The surface that the antibody Fv covered on its target, a plasmid pRiA4b Orf3-like domain-containing protein from Massilia, combined a protruding arginine-bearing loop, a hydrophobic patch between helix and strands, and several acidic side chains. All structures and binding effects described here were computed, not observed.

Target: MSGIFTMVIECVGGRHFKEPYQFVLDVPVESTLGDLASYILGMLDFEDDDHLDEFYLANGTHGKKTWFTPDGEWDEDDAHVTDIRLSKIFPLPKHKKLYYFYDFGASWCFQITKQGRQTAALAANRYPCIVSETGAKPKEFGDNEDWD

Starting design: VH: DVQLQESGPSLVKPSQTLSLTCSVTGDSITSGFWSWIRKFPGNRLEYMGYVIDQGITGYNPSLKSRISITRDTSKNQYYLDLNSVTTEDTATYYCANETKFYWGQGTLVTVSA VL: DIVLTQSPATLSVTPGNSVSLSCRASQSRFYGYHWYQQKSHESPRLLIKYTSYRASGIPSRFRGRGRGTRFRLSINSVETEDFGMYFCQQMSPTISTFGGGTKLEIK

Predicted structure:
């Protein structure tokens, strides 16, 4: 029986960030942080190159960062932060929020919160799936373009 | 214990319609993702399409003009119709529920004059 | 359209040795990734769901991992029952895609 987390992802920063934007995903609790990054970038239709990125905890967008210890104590050579499962991350420590930072040049920053309790997967759904989307999707490279 | 069983002809002539039945026991097809998947000679798998709640379907774009997936909830069966077949449609056909990870045993269908 | 490229196409191994099978996606998209084993005349058997989560009853010698567009299935100390085809799958809300498969055979 698979469990589902409802994740609210809000764009909270970036060189080209101009307007409020958020979306809500239902994702398997077995998903990793790497999976979540892929879901976010795929939802936004950002290029999926190997740009530098990171996940961290903080009290707010400009708060002091706390980074994760890689999962996989038994096989340290293969351990990576993006291998950590969401089920090991939530619930977050008191007063902390999860942030995803992508492309240090463009400085895209997304605040991630879990809405409600874990729920059961619905038989009619494939996961991950989109629950809602609010606002206009940001353009990865900005609005100032001489191109269509 | 959930079982999916494919049935239908093992030989179909070119230009005809390939029609298969998936019979499901141990679970109800009224909800969930119920799919057709095929494996070609040479071991390539191709996802064909699905039927879900209320009879809503989705199809692989490469097959969209030729495929139809339907169901009969009173018989707990769902169906594949593939129109205008050619020899390139020769494959082992599986029914499956991918979200629960159940697969039928597969049925080989040969398209030959 | 997403393409999954599996490599190598064929992998010959002596039982007891360890192997790693590769699956690469043409794009990093909003998908779940799974691994299946298929032996001759059998249906596909789920090994790993959502990149790294072993399915019920799957031996711990099978490990999945990956990120972005690069995913791997590792088999530590291959056993004789492990020979067969291995497929990766990406499962979207609508259409699934399968890789071309890797045949694991005895050396």
């Amino acid at each position: 029986m698979s469990g589902i987390f409802t994740m609210v992802i809000e764009c909270v920063g970036g060189r080209h960030f101009k307007e409020p934007y958020q979306f809500v995903l239902d994702v398997p609790v077995e998903s990793t942080l790497g999976d979540l990054a892929s879901y976010i970038l795929g939802m936004l239709d950002f290029e999926d190159d190997d740009h530098l990125d990171e996940f961290y905890l903080a009290n707010g967008t400009h708060g002091k960062k706390t980074w994760f210890t890689p999962d996989g104590e038994w096989d340290e050579d293969d351990a990576h932060v993006t291998d950590i499962r969401l089920s090991k991350i939530f619930p977050l420590p008191k007063h902390k929020k999860l942030y995803y930072f992508y492309d240090f040049g463009a400085s895209w920053c997304f605040q991630i919160t879990k809405q409600g309790r874990q729920t059961a997967a619905l038989a009619a759904n494939r996961y991950p799936c989109i629950v809602s989307e609010t606002g206009a999707k940001p353009k990865e490279f900005g609005d100032n373009e001489d191109w269509d | 214990d959930v079982q999916l069983q494919e049935s239908g002809p093992s030989l179909v002539k070119p230009s005809q319609t390939l029609s298969l039945t998936c019979s499901v026991t141990g679970d109800s097809i009224t909800s969930g993702f119920w799919s057709w998947i095929r494996k070609f000679p040479g071991n390539r798998l191709e996802y064909m399409g699905y039927v879900i709640d209320q009879g809503i379907t989705g199809y692989n774009p490469s097959l969209k003009s030729r495929i139809s997936i339907t169901r009969d909830t009173s018989k707990n069966q769902y169906y594949l119709d593939l129109n205008s077949v050619t020899t390139e449609d020769t494959a082992t056909y599986y029914c499956a529920n991918e979200t629960k990870f159940y697969w039928g045993q597969g049925t080989l269908v040969t398209v030959s004059a | 359209d997403i393409v999954l490229t599996q490599s190598p196409a064929t992998l010959s191994v002596t039982p007891g040795n360890s192997v790693s099978l590769s699956c690469r996606a043409s794009q990093s998209r909003f998908y779940g990734y799974h691994w299946y084993q298929q032996k001759s005349h059998e249906s596909p058997r789920l090994l790993i769901k959502y990149t790294s989560y072993r399915a019920s009853g799957i031996p711990s010698r099978f490990r999945g991992r990956g990120r972005g567009t690069r995913f791997r299935l590792s088999i530590n100390s291959v056993e004789t029952e492990d020979f067969g085809m291995y497929f990766c799958q990406q499962m979207s809300p609508t259409i699934s895609t399968f890789g071309g498969g890797t045949k694991l055979e005895i050396k």

Numbering runs sequentially along each chain. Each trial mutated the incumbent, the best design so far, and was compared with it.

Trial 1 combined heavy-chain I29→V with light-chain F30→L and M91→T, and ranked far better. Heavy-chain position 29 had no lasting target contact either way. In CDR-L1, leucine covered the same hydrophobic patch as phenylalanine (target L25, Y39, P128, C129 and I130), while in CDR-L3 threonine replaced methionine against target R126. Heavy-chain T99 gained a hydrogen bond to the target A123 backbone, but light-chain K49 lost its salt bridge to target E30. No single change clearly explained the gain, and all three mutations were carried forward.

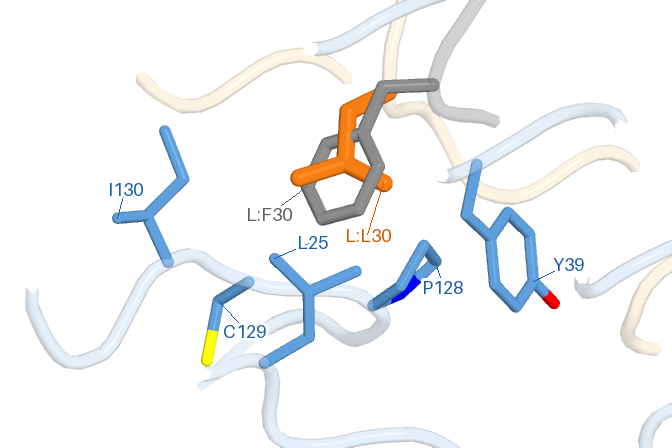
Light-chain F30→L beside target L25, Y39, P128, C129 and I130, with the old side chain gray, the new one orange and target residues blue. Here and below, any dashes link polar atoms that lie close in one sampled model; only those that persist from model to model count as bonds in the text.

In trial 2, light-chain T94→P was computed to be strongly unfavorable. The threonine backbone had hydrogen-bonded to target R126, and with proline the binder could not be placed reliably. Proline restricts the backbone and lacks an amide hydrogen, either of which might have upset CDR-L3.

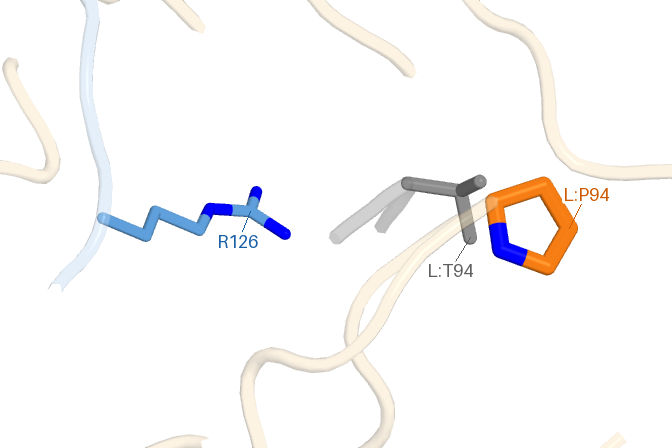
Light-chain T94→P beside target R126.

With heavy-chain T99→M and light-chain G32→L and I95→G, trial 3 came out far behind in the prediction. T99 had bonded to the target A123 backbone, G32 had grazed target Y127 and P128, and I95 had brushed target R126. No dependable complex emerged, so the cause could not be located.

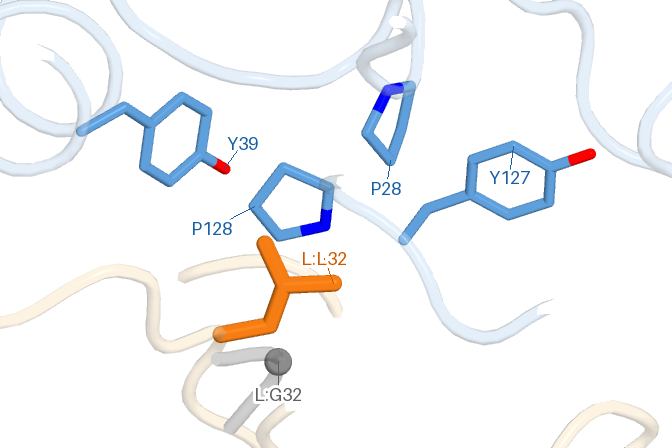
Light-chain G32→L with target P28, Y39, Y127 and P128.

Trial 4 altered CDR-L2 through light-chain Y50→S, T51→I and S52→Q, and ranked far worse. Y50 had rested against target P28 and Y127, T51 had skimmed target D35, and S52 had hydrogen-bonded to target R85. The new arrangement was uncertain, though losing the aromatic ring plausibly cost packing.

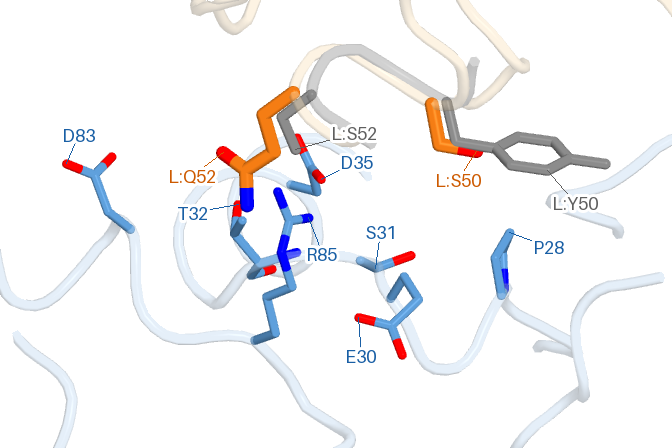
Light-chain S52→Q and Y50→S, laid onto the earlier design's pose, near target P28, E30, D35 and R85.

Light-chain L30→I and Y50→K, in trial 5, were together computed to be highly unfavorable. Both original residues had covered nonpolar target surface, and the variant had no trustworthy placement. Different branching at position 30 or a charge at position 50 could have been responsible.

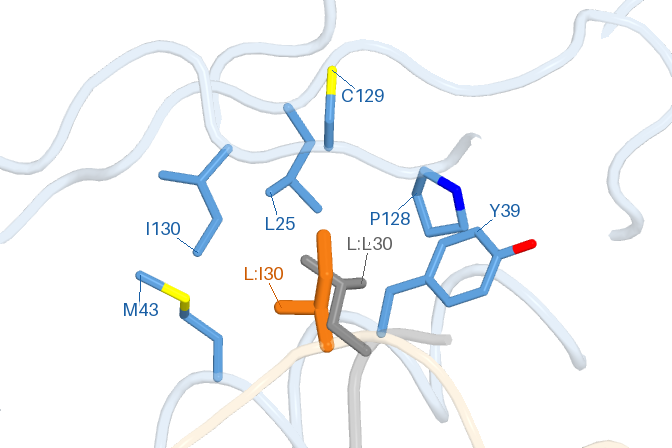
Light-chain L30→I among target L25, Y39, M43, P128, C129 and I130.

Trial 6, heavy-chain G32→L alone, ranked far worse. This CDR-H1 glycine had lightly touched target A123 and A124, and leucine left the binding geometry unresolved. Perhaps there was no room for a bulky side chain, or the loop needed glycine's flexibility.

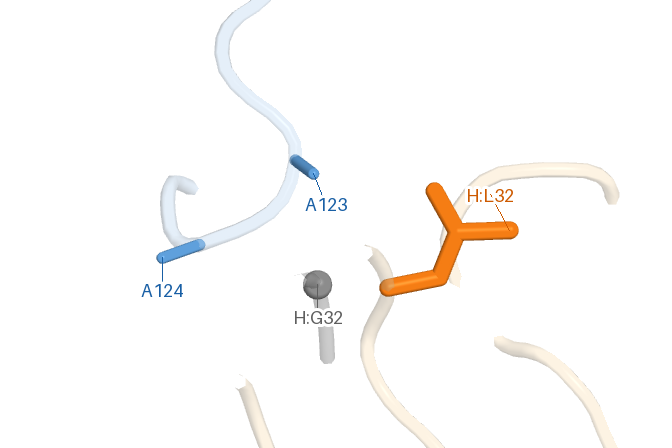
Heavy-chain G32→L beside target A123 and A124.

Trial 7 paired light-chain T51→I with S92→N and came out ahead in the prediction. Where threonine had only skimmed target D35, the larger, nonpolar isoleucine lay against both D35 and Y39. Position 92 traded a backbone hydrogen bond to target R126 for packing there and a bond to the target P128 backbone. Light-chain R29 and R63 also gained salt bridges to target D45 and D83, respectively. Both mutations joined the incumbent, their contributions unseparated.

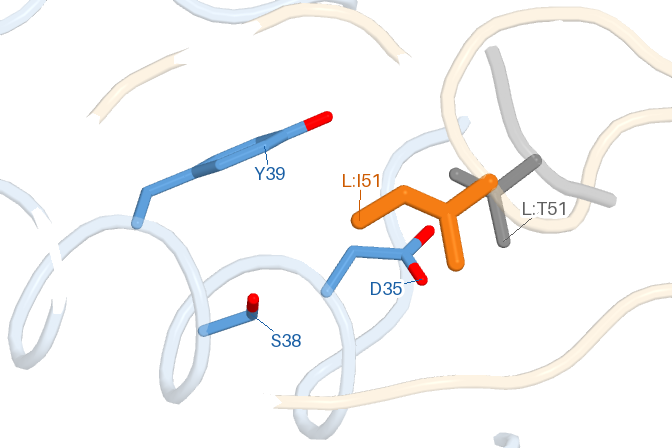
Light-chain T51→I with target D35, S38 and Y39.

Heavy-chain I52→P with light-chain R29→K and S96→D made up trial 8, which ranked far worse. Heavy-chain position 52 lost its faint contact with target A124, lysine kept the salt bridge to target D45, and aspartate formed a new one with target R126. However, light-chain L30 lost contact with target C129 and I130, and light-chain T91 stopped packing against R126. The added charge pair apparently could not offset the other changes.

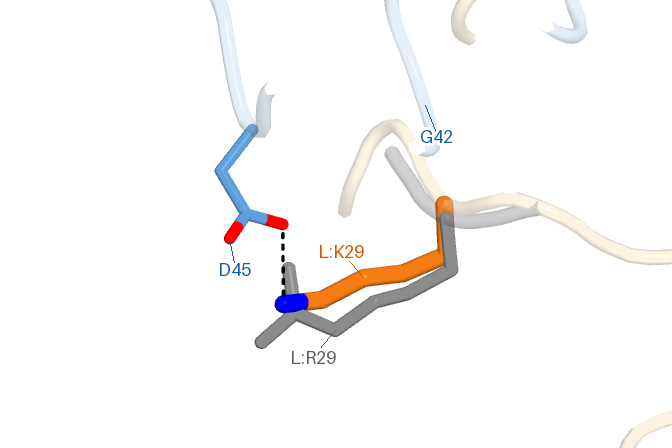
Light-chain R29→K near target G42 and D45.

In trial 9, light-chain Y31→V and S52→R came out far behind in the prediction. Y31 had grazed target Y39 and P128, while S52 had hydrogen-bonded to target D35 and R85. No reliable structure of the complex resulted. Arginine may have been too long, or repelled by R85, but was not tested alone.

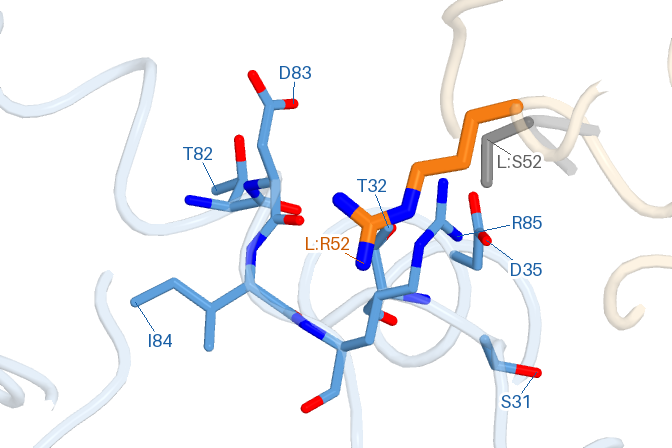
Light-chain S52→R, laid onto the earlier design's pose, near target T32, D35, D83 and R85.

Trial 10 tested light-chain Y31→D, computed to be strongly unfavorable. Aspartate kept the same marginal contacts with target Y39 and P128, but the salt bridges from light-chain R29 and R63 disappeared, as did heavy-chain D53's contact with target A124. A negative charge may have been unwelcome near this hydrophobic patch with acidic surroundings.

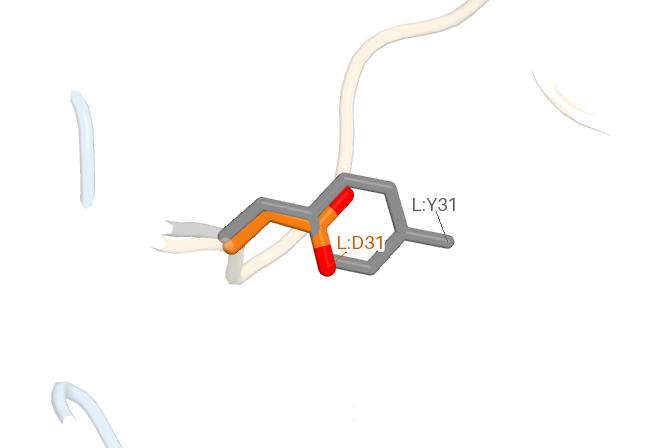
Light-chain Y31→D, with no target residue close enough to be drawn.

Trial 11 took light-chain R29→K on its own, and it ranked better. Either side chain formed a salt bridge with target D45, and light-chain T91 lost its packing against target R126, so the contacts did not explain the gain. Lysine was retained, suggesting that trial 8 had suffered from its other mutations.

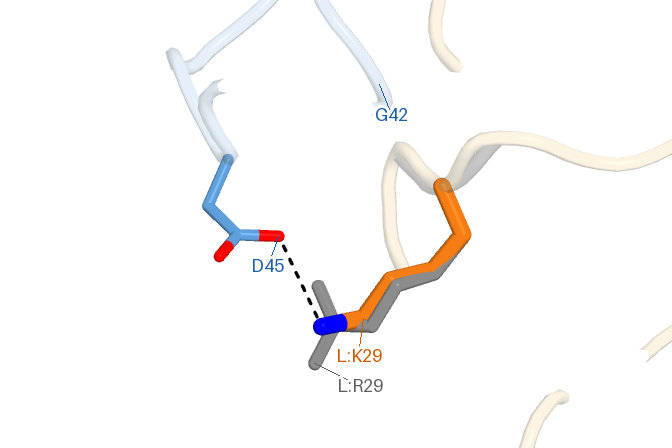
Light-chain R29→K beside target G42 and D45.

Light-chain L30→F, Y50→M and I51→V left trial 12 far behind in the prediction. Phenylalanine and methionine touched the same target residues as their predecessors, but the shorter valine lost target Y39 and only brushed D35. Heavy-chain Y47 also lost its hydrogen bond to target R126, although light-chain T91 regained contact there. Keeping the same neighbors evidently did not guarantee the same fit.

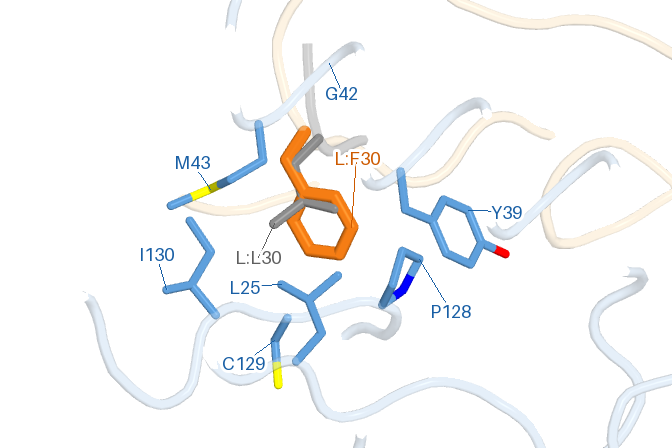
Light-chain L30→F among target L25, Y39, M43, P128, C129 and I130.

In trial 13, light-chain P93→Q ranked far worse. The proline's backbone had hydrogen-bonded to target R126, and the glutamine variant could not be positioned with confidence. The ring probably held CDR-L3 in shape for that bond.

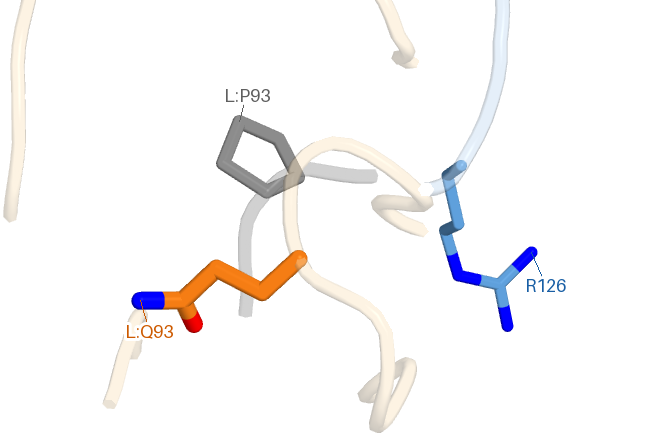
Light-chain P93→Q beside target R126.

Trial 14 combined heavy-chain G32→M with light-chain T91→Q and T94→W, and was computed to be very unfavorable. The original residues had sat by the target loop, G32 near A123 and A124, T91 near R126 and Y127, and T94 bonded to R126. All the replacements were larger, so crowding was plausible, but the modelled complex was too uncertain to show it.

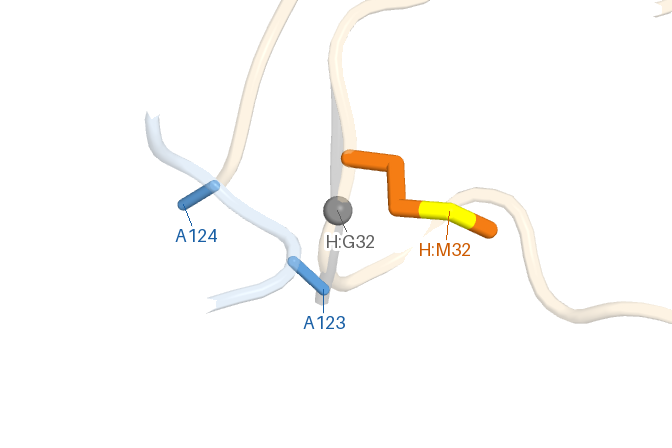
Heavy-chain G32→M near target A123 and A124.

Heavy-chain S31→N with light-chain Y31→I and Y53→I brought trial 15 out ahead in the prediction. Heavy-chain position 31 stayed clear of the target, and light-chain I31 grazed target Y39 and P128 as tyrosine had. In CDR-L2, I53 kept contact with target E30 and added P28, a suitable nonpolar partner. Light-chain S52 gained a backbone hydrogen bond to target R85, and light-chain T91 settled against R126 again. All three mutations were kept, with the credit undivided.

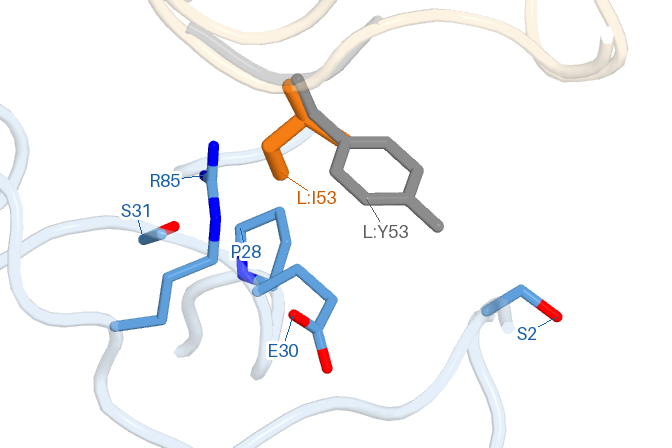
Light-chain Y53→I with target P28, E30, S31 and R85.

Trial 16, light-chain G32→V and I53→Y, ranked far worse. Valine pressed against target P128, which glycine had only brushed, and tyrosine exchanged target P28 for R85. Light-chain K29 lost its salt bridge, L30 lost target L25, and S52 lost its backbone bond to target R85. The added bulk may have shifted both loops.

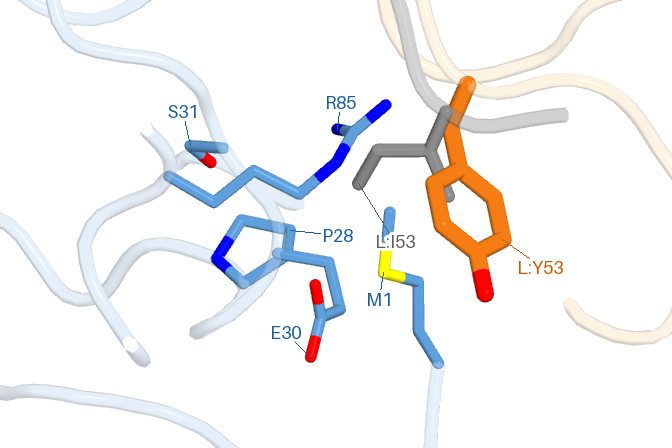
Light-chain I53→Y with target P28, E30, S31 and R85.

The best design overall came from trial 15. It ranked far better than the start, with a confidently predicted interface, and carried heavy-chain I29→V and S31→N plus light-chain R29→K, F30→L, Y31→I, T51→I, Y53→I, M91→T and S92→N.

Final design: VH: DVQLQESGPSLVKPSQTLSLTCSVTGDSVTNGFWSWIRKFPGNRLEYMGYVIDQGITGYNPSLKSRISITRDTSKNQYYLDLNSVTTEDTATYYCANETKFYWGQGTLVTVSA VL: DIVLTQSPATLSVTPGNSVSLSCRASQSKLIGYHWYQQKSHESPRLLIKYISIRASGIPSRFRGRGRGTRFRLSINSVETEDFGMYFCQQTNPTISTFGGGTKLEIK

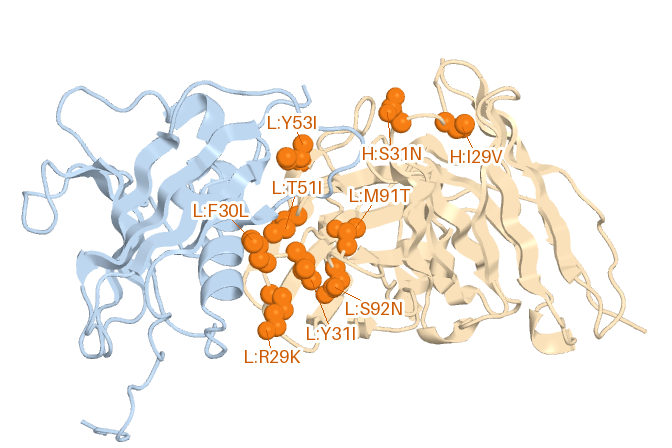
The final complex, with the target pale blue, the binder pale orange and side chains that differ from the start as orange spheres.

The predictions favored enclosing target R126 with an acidic partner at heavy-chain E98, aromatics at heavy-chain F33 and Y47, and the backbone of light-chain N92, P93 and T94. They favored nonpolar packing from light-chain L30 on the patch around target Y39 and P128, and from light-chain Y50, I51 and I53 near target P28 and Y39, with the small, polar light-chain S52 bonding to target D35 and R85. Many of these preferences rested on grouped mutations or untested contacts. Positive side chains suited the acidic rim, where light-chain K29 met target D45 and light-chain framework R63, R65 and R67 met target D78, D83 and D53, respectively.

The clearest things to avoid, each predicted to be costly on its own, were leucine at heavy-chain 32, aspartate at light-chain 31, glutamine at light-chain 93 and proline at light-chain 94. Enlarging light-chain G32 or S52, or replacing light-chain Y50, also fared poorly, though only ever alongside other mutations.